Interviewer: The target is an IS630 family transposase from unclassified Microcystis: GVGKTPDEWELEVKLPILEELKKQEKRGEIEIGYLDEMGWDSKPCIPYAWQPEKTTIKLPPIEGKRLNILGIMKRDNQLFYETQVGTVTSEIVINFLDKYCQNIQKKTVIIIDQASIHTSDVFMEKLEEWEKKNLKIFWLPTYSSHLNLIEILWRFLKYEWIEFSAYKDRKSLLAYVKKVLDNFGSEYVINFA

The starting nanobody is: QVQLQESGGGLVMTGGSLRLSCAVSGRTFSRQEVAWFRQAPGKEREFVSGMFLSFDVGYSADSVKDRFTISRDKTKNTVYLQMNSLKPEDTAVYYCAASSRYNDGIGIGENVYDYWGQGTQVTVSS

Here is the predicted structure of the unmutated complex.
């Protein structure tokens, strides 16, 4: 028969592991957190259908740097997040995970993609420290962003929950994003089956 | 650096079993990908079994997955290949290999692995 590609092998090995982790979570044995970063482009991201007919909404020029959000989301709609102005580096993600680690109470597995900032040497050097604190990293297979559940939160945030009035300036957008994320799990809810 | 030493090879009859060992020294064992490859005379080296060390999960080539099992003893920094129901076509030099980088991808190609043992001969007679 035809041999499997490296990507097919990665999926074949990692998918059963992910399913077992989900079963362990349902049994209360571990917690699973989904980590990702998102950001806004410097250009307007407002869908044409939302723009007022008589105006063109212009976002002020971003002051040379993107605004990014780092998040760790659980299926029960708990969210730990921080905002970051400018480039998200491995060190920034490391510090984010260090803060998360300080308050975990049971074995925790963090689901993350294989972006270069998540697989750098400095990132890898932290793994032993996190494991001693009951936090393990599970890297999703390449090209498997659909398996990272926090992507669903990003889609709702970007396309469902942010109102068009928030895009009038950067300050309003950031305030609205924080409003939504601070109320995730109460006013803003995703039902993960 | 990482050093690998295979042991446990030998002569066995068809249908028999062998357990190969790969002692890994050097860097932290739990962070490296370890795999077994084999090379029969006149053939290219081929993947046999590998271990996704982050979650202690082994995987094997389709041709041997029902007969060979990879495992490890974390306290001894040793990876094992249990080979059951051996066939003459399993005759080969078996190599243990490890990657020098923390690469949580699954590697079945030789070029993924930077460190290699010297190999141990397995011969399966009729």

All structures and binding outcomes here are predictions, not measurements.

Numbering each chain sequentially, what do glutamine in place of the binder's Ser54 and aspartate in place of Phe55 do?

Designer: In CDR2, Ser54 makes a backbone hydrogen bond to target Lys136, while Phe55 nestles against target Ile17, Leu21, Val109, Lys136, Ile137 and Phe138. Computed binding drops sharply, with no reliable pose. This largely hydrophobic pocket probably resists a charge.

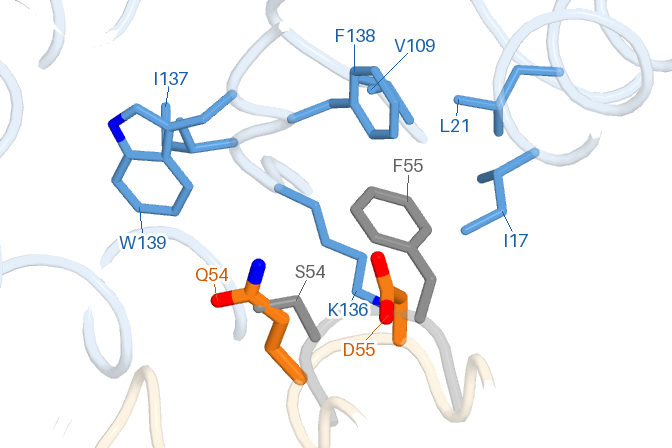
Aspartate 55 and glutamine 54 are overlaid on the earlier pose near target Ile17 and Lys136, with old side chains gray, new ones orange and target residues blue. Throughout, dashed lines are the polar contacts of just the one model drawn; the description keeps to bonds found in a majority of the models.

Interviewer: What about glycine in place of Arg31 and tyrosine in place of Phe55?

Designer: Phe55 fills that pocket; Arg31, in CDR1, touches target Leu127 and Glu128, hydrogen-bonds to Leu127's backbone and forms a salt bridge with Glu131. The variant comes out far behind in the prediction and cannot be placed confidently. Losing arginine's contacts or burying a hydroxyl could be responsible.

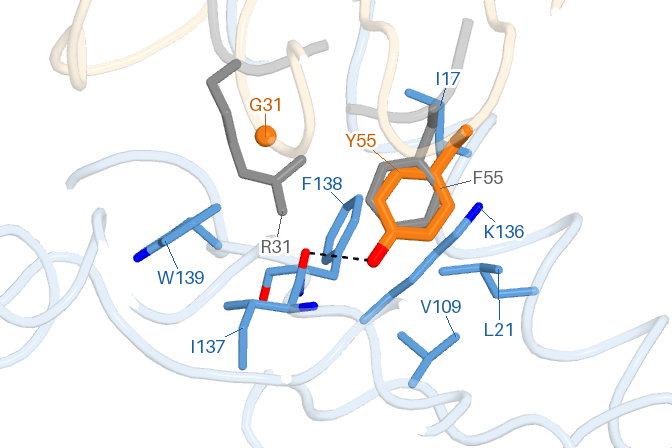
Tyrosine 55 and glycine 31 appear with target Ile17, Leu21 and Phe138.

Interviewer: And isoleucine in place of both Val57 and Tyr102?

Designer: Val57 in CDR2 touches target Ile17, and Tyr102 in CDR3 touches target Met124. The pair is expected to hurt. The pose is too uncertain to show why.

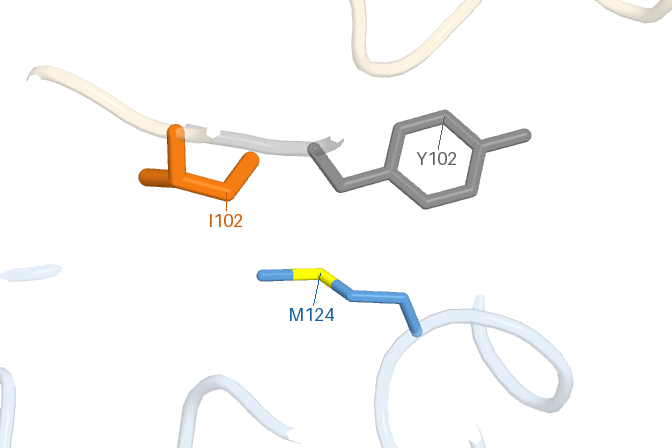
Isoleucine 102 is overlaid on the earlier pose beside target Met124.

Interviewer: Serine in place of Tyr59, with arginine in place of Ile108?

Designer: Both original residues, in CDR2 and CDR3 respectively, rest on target Trp9, and Tyr59 also reaches target Val13. Computed binding falls steeply, leaving no dependable pose. Polar replacements probably cover this greasy patch poorly.

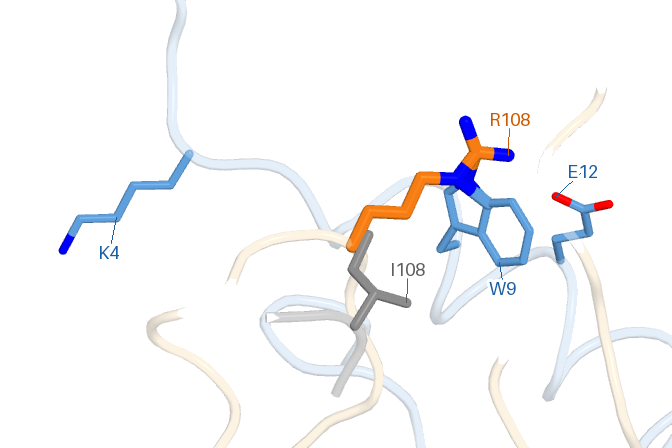
Arginine 108 is shown with target Lys4, Trp9 and Glu12.

Interviewer: Histidine in place of Arg31, and asparagine in place of Asp104?

Designer: Arg31 holds its salt bridge, while Asp104 in CDR3 only grazes target Glu10 and Lys14. This variant comes out ahead in the prediction and becomes the baseline. His31 keeps just the packing against target Leu127, and Asn104 gains a backbone hydrogen bond to target Lys14. Removing a negative charge near Glu10 may help, though neither mutation is isolated.

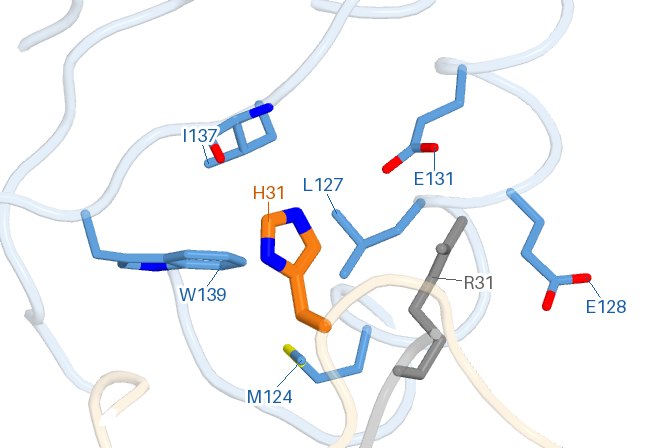
Histidine 31 appears with target Leu127, Glu128 and Glu131.

Interviewer: From there, asparagine in place of His31 and isoleucine in place of Val57?

Designer: His31 touches target Leu127, and Val57 target Ile17. Computed binding goes down. Both contacts persist and Ile57 adds target Glu20, but binder Phe55 loses target Ile137. The bulkier neighbor may unsettle its ring, or asparagine may pack less well.

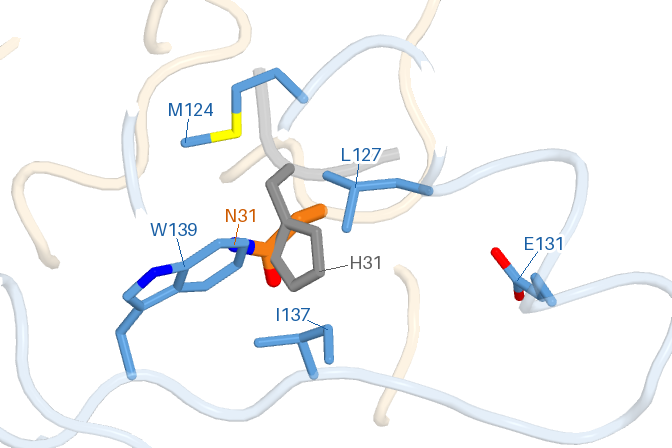
Asparagine 31 is drawn with target Met124, Leu127 and Glu131.

Interviewer: How about tryptophan in place of Phe52 and methionine in place of Ile108?

Designer: Phe52, in CDR2, leans on target Ile17, and Ile108 on target Trp9. The prediction puts this far behind. Trp52 adds target Lys14 and Phe138, but Met108 finds no lasting contact. Binder Asn104 also loses its hydrogen bond, and Ile106 leaves target Glu10, suggesting a loosened CDR3.

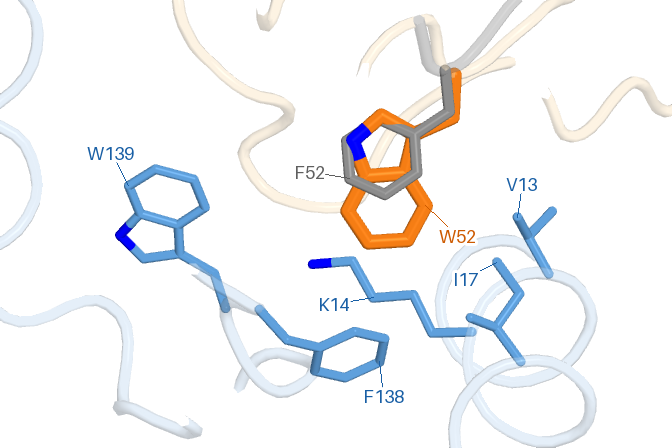
Tryptophan 52 is shown with target Lys14, Ile17 and Phe138.

Interviewer: Methionine in place of Phe55, with glutamine in place of Tyr102?

Designer: Phe55 occupies its pocket, and Tyr102 now touches target Met124 and Trp139. These mutations are expected to hurt badly, and no trustworthy pose emerges. Flexible chains may be poor substitutes for the flat rings.

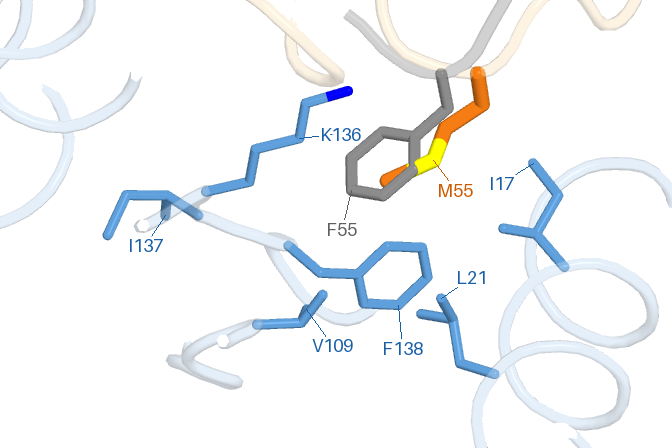
Methionine 55 appears with target Ile17, Leu21 and Phe138.

Interviewer: And leucine in place of Phe29, with tryptophan in place of Phe52?

Designer: Phe29, in CDR1, has no consistent target contact; Phe52 touches target Ile17. Computed binding is essentially unchanged, so the baseline stays. Leu29 remains unengaged and Trp52 again adds target Lys14 and Phe138, while binder Tyr102 loses target Trp139. Tryptophan seems tolerated, pointing to Met108 as the likely problem in its earlier pairing.

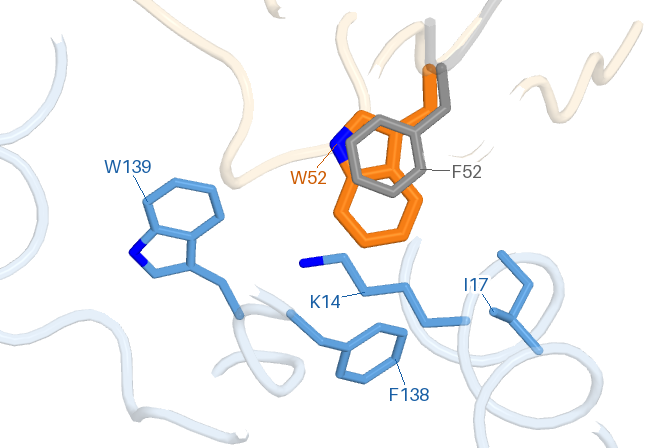
Tryptophan 52 is drawn with target Lys14, Ile17 and Phe138.

Interviewer: What about leucine in place of Phe55 and arginine in place of Tyr102?

Designer: The original rings cover the pocket and target Met124 and Trp139, respectively. The variant lands far behind in the prediction, without a settled pose. Leucine may underfill the pocket, or arginine may suit its nonpolar neighbors poorly.

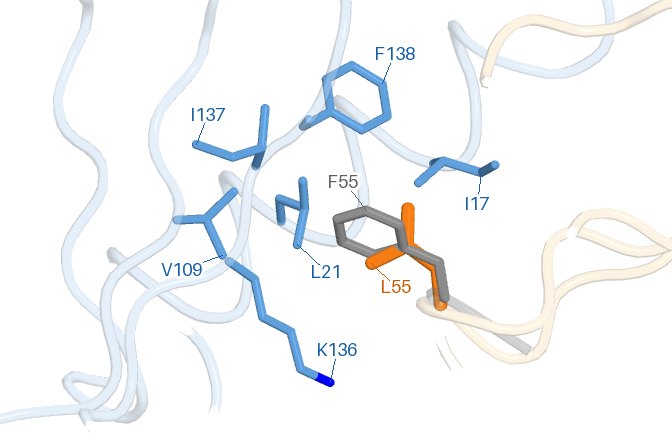
Leucine 55 is shown with target Ile17, Val109 and Phe138.

Interviewer: Tyrosine in place of Phe52, and threonine in place of Ser54?

Designer: Phe52 rests on target Ile17, and Ser54 has its backbone hydrogen bond to target Lys136. Computed binding goes up, and both mutations join the baseline. Those contacts survive, while Tyr52 adds target Lys14 and Thr54 also presses against Lys136. These small additions probably make the fit snugger.

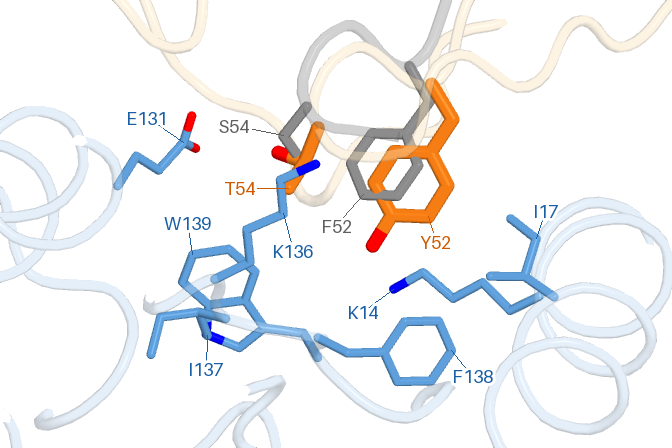
Tyrosine 52 and threonine 54 appear with target Lys14, Ile17 and Lys136.

Interviewer: How do tryptophan in place of Phe55 and glycine in place of Ile106 fare?

Designer: Phe55 sits in the pocket; Ile106, in CDR3, touches target Glu10 and Val13. This comes out behind in the prediction. Trp55 keeps most pocket contacts but loses target Ile137, and Gly106 merely brushes the surface. Binder Thr54 also stops packing against target Lys136, and binder Phe47 leaves target Trp9. An oversized ring or the missing side chain could explain it.

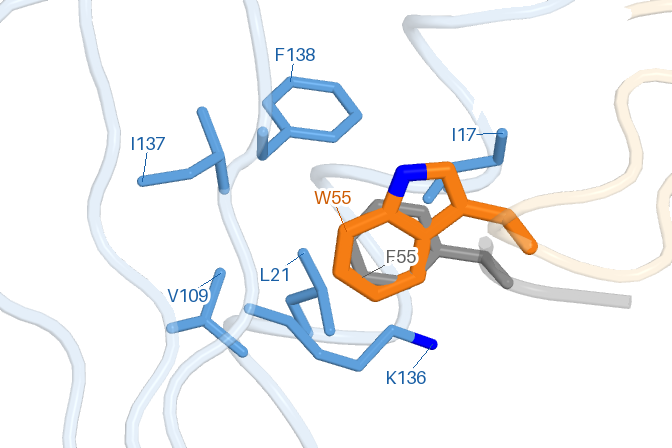
Tryptophan 55 is drawn with target Leu21, Ile137 and Phe138.

Interviewer: Arginine in place of Tyr52, with aspartate in place of Tyr59?

Designer: Tyr52 touches target Lys14 and Ile17; Tyr59 touches target Trp9 and Val13. Computed binding plunges, and the pose becomes uncertain. Arginine may repel Lys14, and aspartate probably suits the hydrophobic patch poorly.

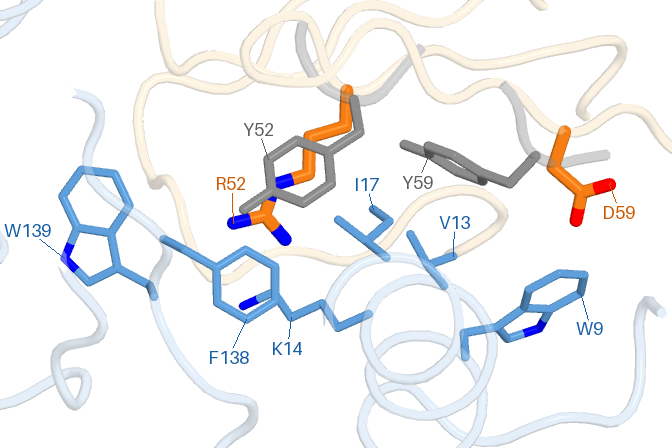
Arginine 52 and aspartate 59 are shown with target Trp9, Val13, Lys14 and Ile17.

Interviewer: And alanine in place of Val57, with tryptophan in place of Tyr102?

Designer: Val57 meets target Ile17, and Tyr102 target Met124 and Trp139. The prediction comes out about level, so neither mutation is kept. Ala57 still reaches Ile17, Trp102 retains only Met124, and binder Ile106 gains target Lys14. Gains and losses may cancel.

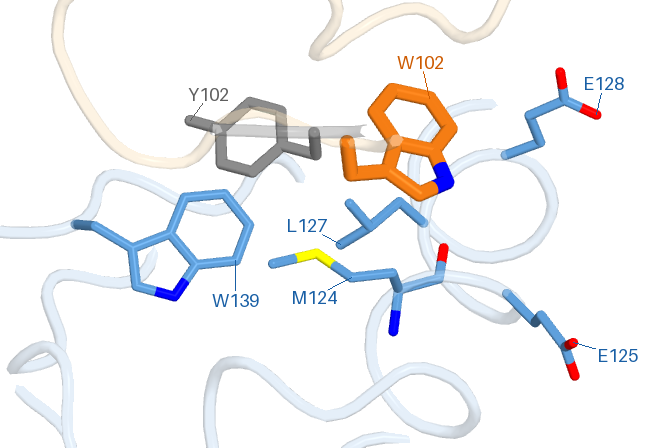
Tryptophan 102 appears with target Met124, Glu125 and Trp139.

Interviewer: What about arginine in place of Gly105 and proline in place of Ile108?

Designer: In CDR3, Gly105 has no lasting target contact, and Ile108 rests on target Trp9. The pair is expected to help and enters the baseline. Pro108 keeps Trp9, while Arg105 holds no consistent contact. Binder Tyr102 moves from target Met124 to Asp121 and Glu125, hydrogen-bonding to the latter. Meanwhile, binder Tyr52 loses target Lys14, and binder Arg101 its salt bridge with Asp121. Replacing glycine and adding proline may stiffen and reshape the loop, but the mutated residues' own contacts don't explain the gain.

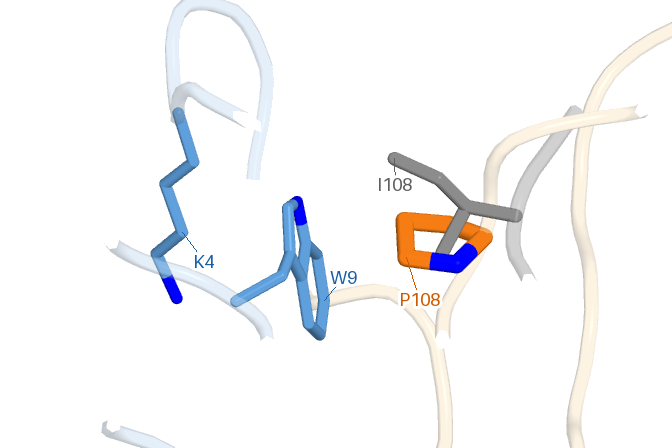
Proline 108 is drawn with target Lys4 and Trp9.

Interviewer: Leucine in place of Phe55, with histidine in place of Tyr102?

Designer: Phe55 fills the pocket, and Tyr102 lies against target Asp121 and Glu125. Computed binding goes far down, with no credible pose. Leucine again may leave a gap, and the shorter histidine may miss tyrosine's hydrogen bond.

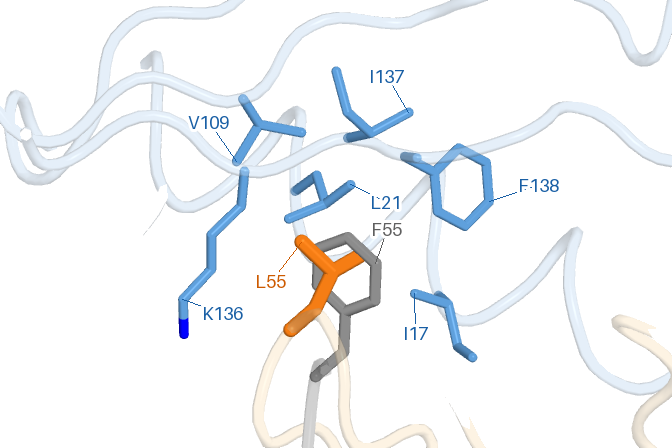
Leucine 55 appears with target Ile17, Leu21 and Phe138.

Interviewer: Which design is best overall?

Designer: The one carrying His31, Tyr52, Thr54, Asn104, Arg105 and Pro108, which comes out far ahead of the start in the prediction, with a confidently modelled interface: QVQLQESGGGLVMTGGSLRLSCAVSGRTFSHQEVAWFRQAPGKEREFVSGMYLTFDVGYSADSVKDRFTISRDKTKNTVYLQMNSLKPEDTAVYYCAASSRYNNRIGPGENVYDYWGQGTQVTVSS

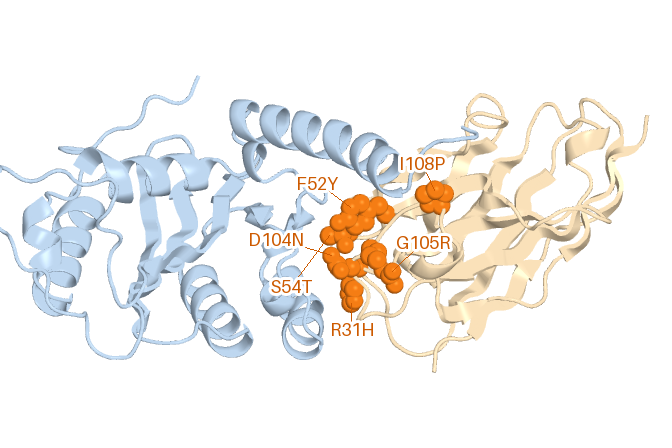
The whole final complex is shown with the target pale blue, the binder pale orange and the mutated side chains as orange spheres.

Interviewer: What does this target want from a binder?

Designer: The predictions favor phenylalanine at binder position 55, in the pocket around target Ile17, Leu21 and Phe138. Every variant replacing it falls behind, though each carries another mutation. They also favor covering the target helix from Trp9 to Ile17 with aromatics at 52 and 59, a small nonpolar residue at 57, isoleucine at 106 and proline or isoleucine at 108.

Around that core, the favored design sets His31 against target Leu127 and Thr54 against target Lys136. Position 102 seems to suit a large aromatic, with tyrosine hydrogen-bonding to target Glu125. Neutral Asn104 ends up hydrogen-bonding to target Gln114 and touching Thr119, Met124 and Trp139.

The predictions argue against charges at 52, 55, 59 or 108, and against trading the packing side chains for glycine or flexible chains.